Mutating a minibinder against a peptidase A2 domain

The starting design is a 75-residue minibinder that lays its third strand alongside a strand of the target, a peptidase A2 domain-containing protein from Oesophagostomum dentatum, and rests its helix on the neighbouring surface. All structures and changes in binding described here are computer predictions, not experimental observations.

Target: MTATALAFSMESMDYEPVTVFFDTGAQKSFINSERNASLQLPTARNTSFTVRGFGGRIEKFTSSEVSLTLKNLTSGKEIKGVAIQTKSPLTSAMSTAKLSFADKKFIRKQKIRVAQPTFEDRLITPDIVVGQDLIDSFLLRDQPCITLPSRLALTPTAFGFAISGRSLI

Starting design: GKVARFRFRLRGFRVTIDVRFDGNNTTFDVFVEPADPGASVSEDEDAAALDAVAEFIEQYINSLHRRARRLIARQ

The two are predicted to dock like this:
């Protein structure tokens, strides 16, 4: 389940599109380290890790706690000051859900605001993975899911309706 | 100044973590060794251990920070 949101960039002083992946199997949320660098998000804490293995093997990595402001593409509602950790690598590329012709017709007829810029499936690499620590900040649990003709579900989120492969109603 | 130190077992390994705070920077020095002293460990097992430890630290980074601050405060 993915959504497109706007993230405020301190580099450009404007909002830029980002892809959010909702991963209910993850306990912790992350932003891609390279995407954080391009947005120049405010940093609260830097953490360095040096991991030393048995035979002198050494791995080094860093993570920062940063502050992220996200915005709904269409409504303009903001979620300010989201604390999130950086991670690299974050995820591999994934395909968005494929909408049938009937699905697209239904969405247009009902004027449903879907949290993505196009109805076409595409290969994306998420900028943000939302896990259990932040999921309640972004899911709108007081709104019902919508079942599409193909039996895909539209899940209400702070960024609009996100397409998932599971109908909950 | 002080360094907080943790030791624990994770998936058959002994893990020691030294944590240092310096302003808004935190440094984790992590030492991974076999749970059984003198056990022979393949390169694949060593790499898997480092990955498992790295993943654990990333998932629990906030808890590790809190625990380290408590230990330093007791010094």

Binder residues 24 to 32 form backbone hydrogen bonds along the target from N46 to R52. Binder F13, V32, P34 and V41 gather around target F54, which sits in a loop. The helix covers target F49, V51 and F61, with the charged target residues R45, R57, E59 and K87 nearby.

Q: What does D29P+E33Q+E43Q do to the starting design?

A: It is predicted to be very harmful, and the starting design stays. Binder D29, in the pairing strand, had a salt bridge to target R52, while binder E33 and E43 only grazed target F54 and R57. The variant cannot be placed reliably on the target. Proline lacks a backbone NH and may distort the strand, but the loss of three negative charges could also matter.

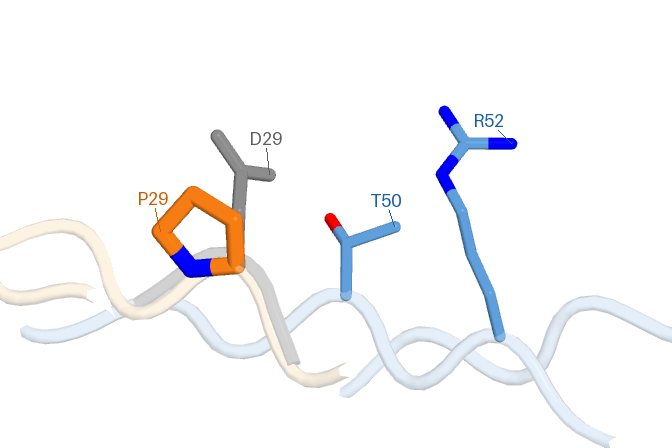
D29P near target T50 and R52, with the old side chain gray, the new one orange and the target's residues blue. The close-ups each come from a single predicted structure, whose polar contacts are dashed; the discussion ignores those that don't recur across predictions.

Q: How does N24D+F31D compare with the starting design?

A: The pair outperforms it in silico and is carried forward. Binder position 24, in a loop, keeps its backbone hydrogen bond to target N46. On the strand, binder F31 lay against target R52, whereas D31 hardly reaches it here. An unfavorable approach of binder R69 to target R45 also disappears. Added negative charge may suit these arginines, though neither mutation can be credited alone.

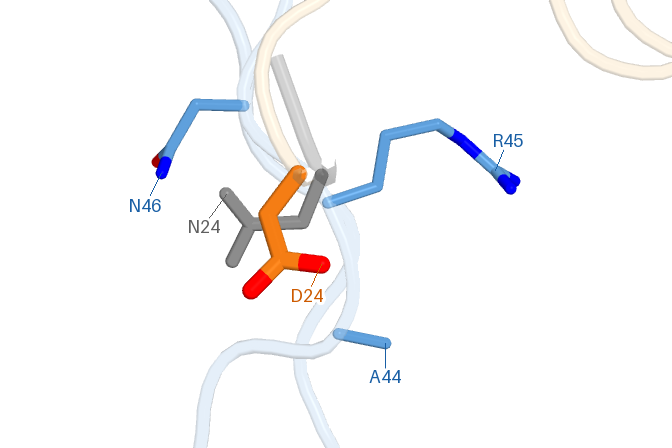
N24D beside target A44, R45 and N46.

Q: What happens when F28M+Q59N+H65E is added?

A: This variant is superior by the score and becomes the best design so far. Binder M28 preserves the phenylalanine's packing on target T47 and F49 and its backbone bonds to S48 and T50. In the helix, binder N59 loses the glutamine's hydrogen bond to the backbone of target K28. Binder E65 hydrogen-bonds to target T47, replacing the histidine's contacts with R45. An acid near that arginine is plausibly useful, but the gain belongs to the set.

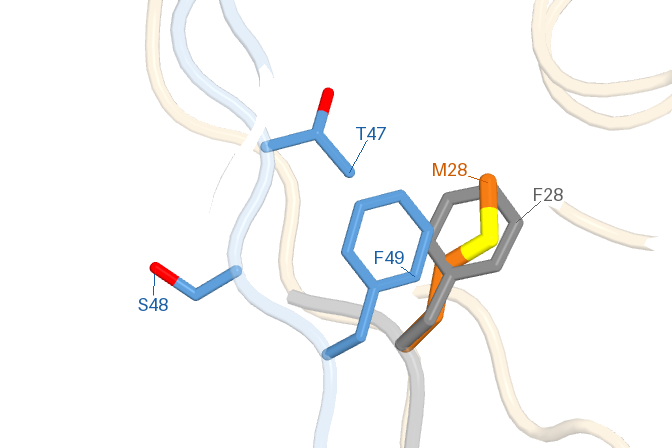
F28M with target T47, S48 and F49.

Q: What is the effect of P34F+Y60S?

A: It is predicted to be harmless but no help, so it is not kept. At the strand's end, binder F34 contacts target F54 as the proline did. In the helix, binder S60 gives up the tyrosine's hydrogen bond to target Q27. Elsewhere, binder E65 gains a salt bridge to target R45 and binder I61 leaves target T47. These changes may be minor, or they may cancel.

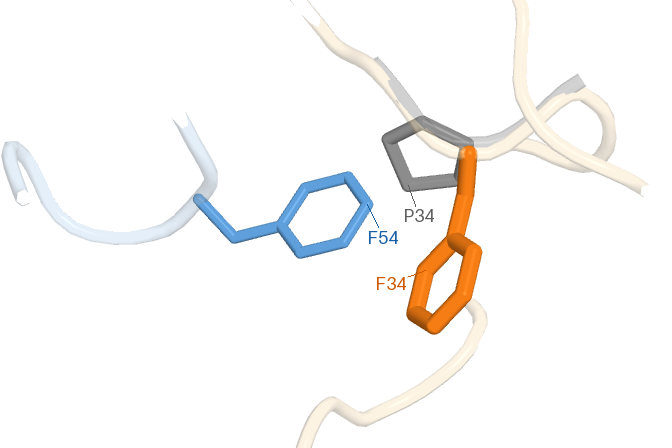
P34F next to target F54.

Q: How does L50I, in the helix, fare?

A: L50I is predicted to be helpful and is retained. Binder L50 touched target R57 and E59 in the preceding model, and I50 also reaches V51, G53 and F61. Binder A47 now meets target R57 as well. Leucine and isoleucine are the same size, so the likely advantage is shape: branching closer to the backbone seems to fit this hollow more snugly.

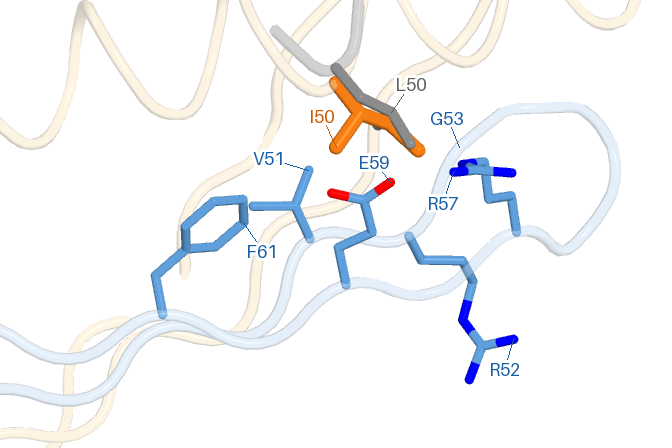
L50I among target V51, R52, G53, R57, E59 and F61.

Q: What comes of D51Q, one position along?

A: The score is about the same, and D51 stays. Binder D51 sits close to target E59, acid against acid, while Q51 hydrogen-bonds to it. That looks like better chemistry, but water may already screen the repulsion, leaving little to gain.

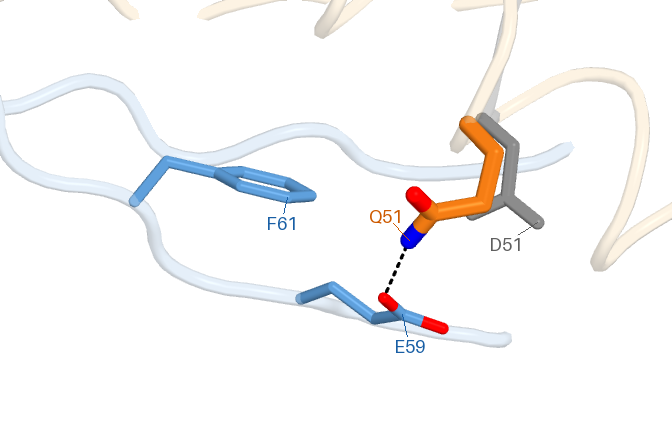
D51Q near target E59 and F61.

Q: How does D46M, early in the helix, compare?

A: It performs about equally in silico and is set aside. Binder D46 lies against target G53 and hydrogen-bonds to the backbone of F54 and G55. M46 trades those bonds for packing on target F54, while binder V41 loses touch with that ring. Nonpolar contact may roughly repay what is lost.

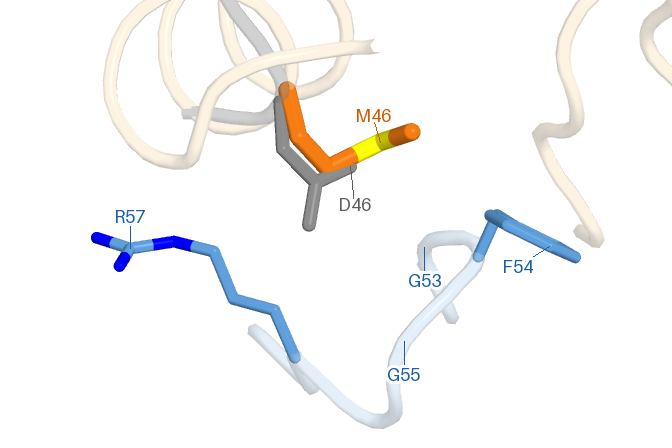
D46M beside target G53, F54, G55 and R57.

Q: What does M28H+N62K do?

A: It underperforms badly in silico and is dropped. Binder H28 keeps the strand's backbone bonds and the contact with target F49, but loses T47. Binder K62, replacing a helix asparagine that scarcely touched the target, forms a salt bridge with target E65. Farther away, binder V32 and D46 lose hydrogen bonds to the target's F54 loop. A polar histidine may be a poor fit where phenylalanine and methionine both serve, although the lysine could share the blame.

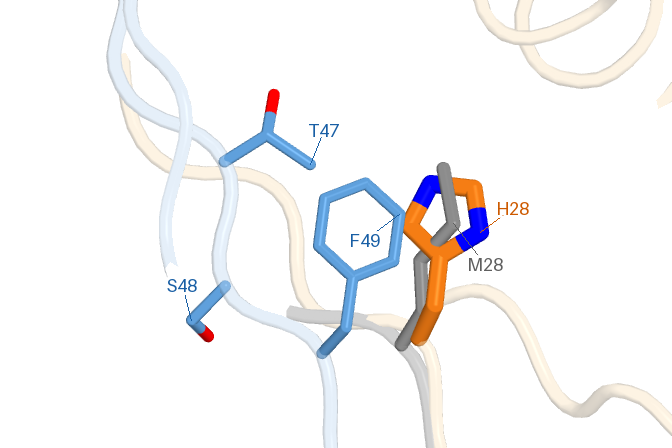
M28H with target T47, S48 and F49.

Q: What about F6I, in the first strand?

A: F6I is predicted to be harmless, without benefit, and is not adopted. Neither side chain at binder position 6 makes lasting contact with the target, which probably explains the result. Binder D46 gains packing on target G55 and binder E65 loses its salt bridge to target R45, with no clear net effect.

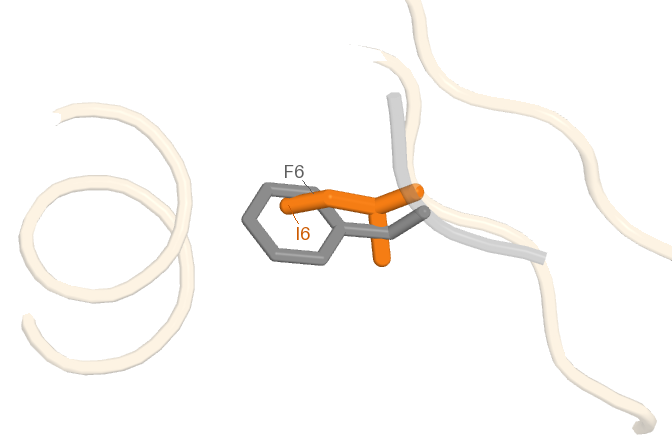
F6I, with no target residue close enough to be drawn.

Q: Where does D24E leave the design?

A: It is level by the score, so D24 remains. Both acids at this binder loop position make the same backbone hydrogen bond to target N46, a contact that should depend little on side-chain length.

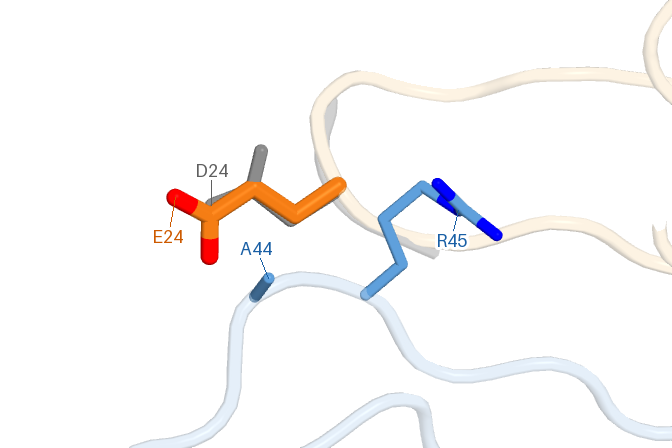
D24E near target A44 and R45.

Q: How does D31Q, on the pairing strand, turn out?

A: The predicted effect is neutral, and D31 is kept. In the best design so far, binder D31 now forms a salt bridge with target R52. Q31 instead hydrogen-bonds to that arginine's backbone, so the charge pair appears replaceable.

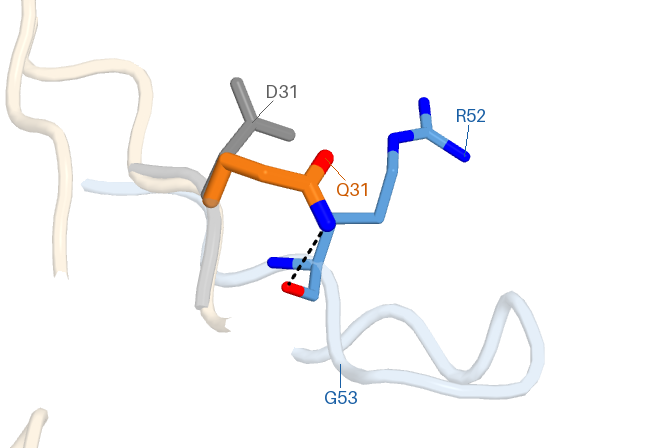
D31Q beside target R52 and G53.

Q: What follows from E58L, in the middle of the helix?

A: It outperforms the best design so far in silico and takes its place. Binder E58 lay against target F30, F49 and K87, forming a salt bridge with the lysine. L58 touches the same residues, while binder E55 takes over the bridge and binder A54 gains contact with target F49. Leucine probably suits these aromatic neighbours because it avoids the cost of partly burying a charge.

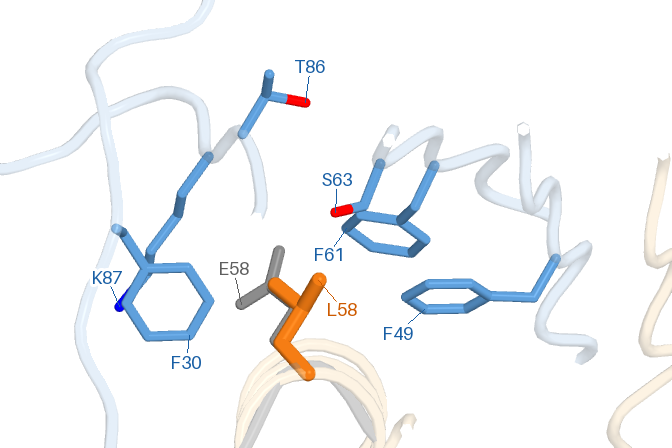
E58L among target F30, F49, F61, S63, T86 and K87.

Q: What is the result of F13Y+V41A+D46E?

A: The trio makes little difference to the score and is not carried forward. Binder Y13, in the second strand, and A41, in a loop, still contact target F54. The longer binder E46 extends its hydrogen bonding along the target backbone from F54 to R57. The extra bonds may merely replace bonds to water, or be offset by the smaller side chain at binder position 41.

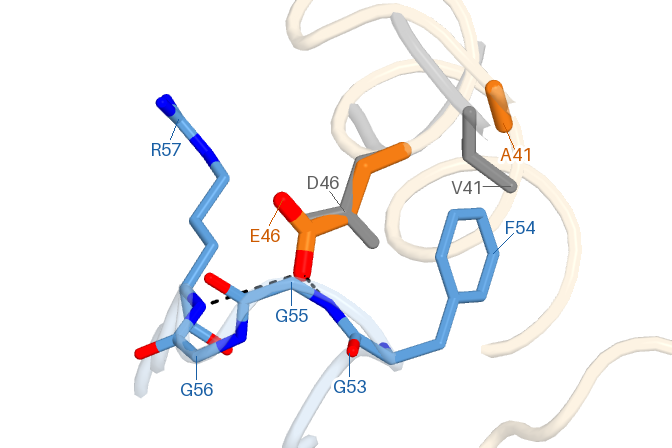
D46E and V41A around target G53, F54, G55, G56 and R57.

Q: How does D31A fare?

A: It is predicted to be harmless, though no improvement, and D31 stays. Binder A31 loses the salt bridge and only brushes target R52. As with glutamine here, the outcome suggests that this bridge contributes little.

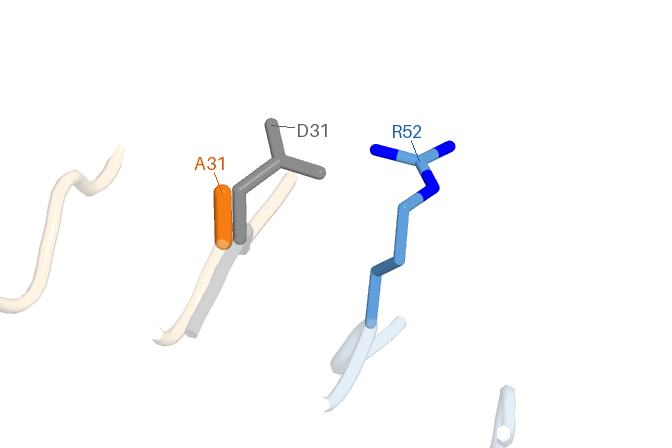
D31A next to target R52.

Q: What does E55M, in the helix, change?

A: The two designs are about even in silico, so E55 remains. Binder M55 rests against target K87 instead of forming a salt bridge with it. Lysine has a nonpolar stem and a charged tip, which may let it accept either partner.

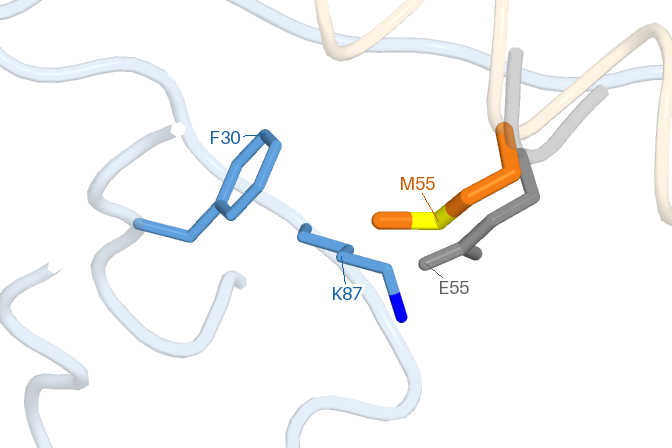
E55M near target F30 and K87.

Q: What happens with P34K+A54F+L58E?

A: This variant is far inferior by the score and is discarded. Binder K34 still touches target F54. The phenylalanine at binder position 54 contacts target F61 but loses the alanine's contact with F49. Binder E58 regains its salt bridge to target K87 and also leaves F49, while binder I50 loses target F61. Undoing the helpful E58L probably costs something, and the bulky ring may push the helix away, but the individual effects are not separated.

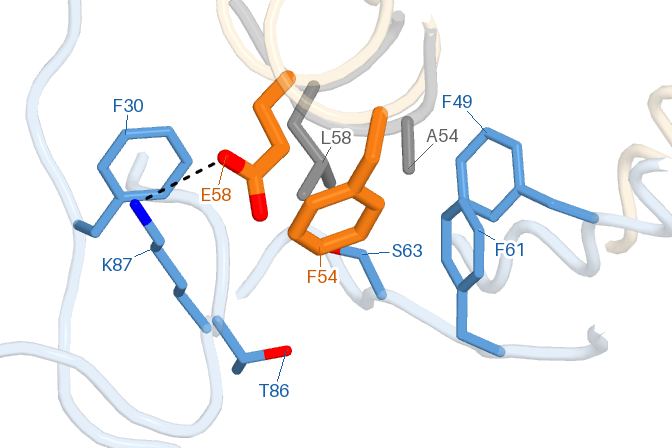
L58E and A54F among target F30, F49, F61, S63, T86 and K87.

Q: How does P34I compare?

A: Predicted binding is essentially unchanged, and P34 is kept. Binder I34 lies against target F54 just as proline does, and binder D46 adds a contact with that ring. This position seems to accept various nonpolar shapes.

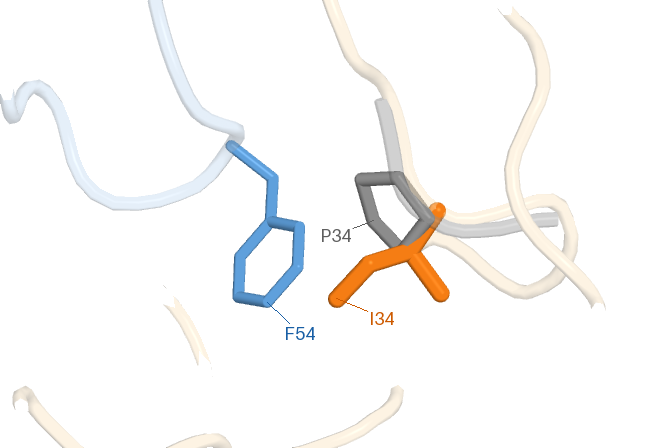
P34I beside target F54.

The best design overall carries N24D+F28M+F31D+L50I+E58L+Q59N+H65E. It is far superior to the start by the score, and its interface is predicted with confidence.

Final design: GKVARFRFRLRGFRVTIDVRFDGDNTTMDVDVEPADPGASVSEDEDAAAIDAVAEFILNYINSLERRARRLIARQ

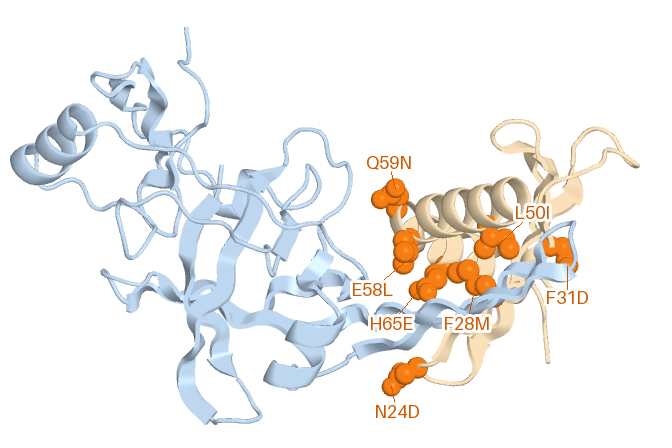
The whole final complex, with the target pale blue, the binder pale orange and the side chains that differ from the start as orange spheres.

The predictions favor a binder that pairs its backbone with the target from N46 to F54 and covers the adjoining nonpolar surface. The clearest gains come from isoleucine at binder position 50, against target V51 and F61, and leucine at 58, against target F30 and F49. Methionine at binder position 28, a small residue at 54, and I57 and I61 complete that cover. Nonpolar binder residues at 13, 32, 34 and 41 surround target F54, with some freedom of size.

At the edges, acids at binder positions 24, 31 and 65 arrive in helpful combinations near target R45 and R52, yet swapping polar contacts at 31, 46, 51 or 55 changes little. The predictions argue against proline within the pairing strand, a polar residue at 28 and bulk at 54, although each appears only alongside other mutations. They also favor nonpolar packing over charge at binder position 58, even when the charge can form a salt bridge.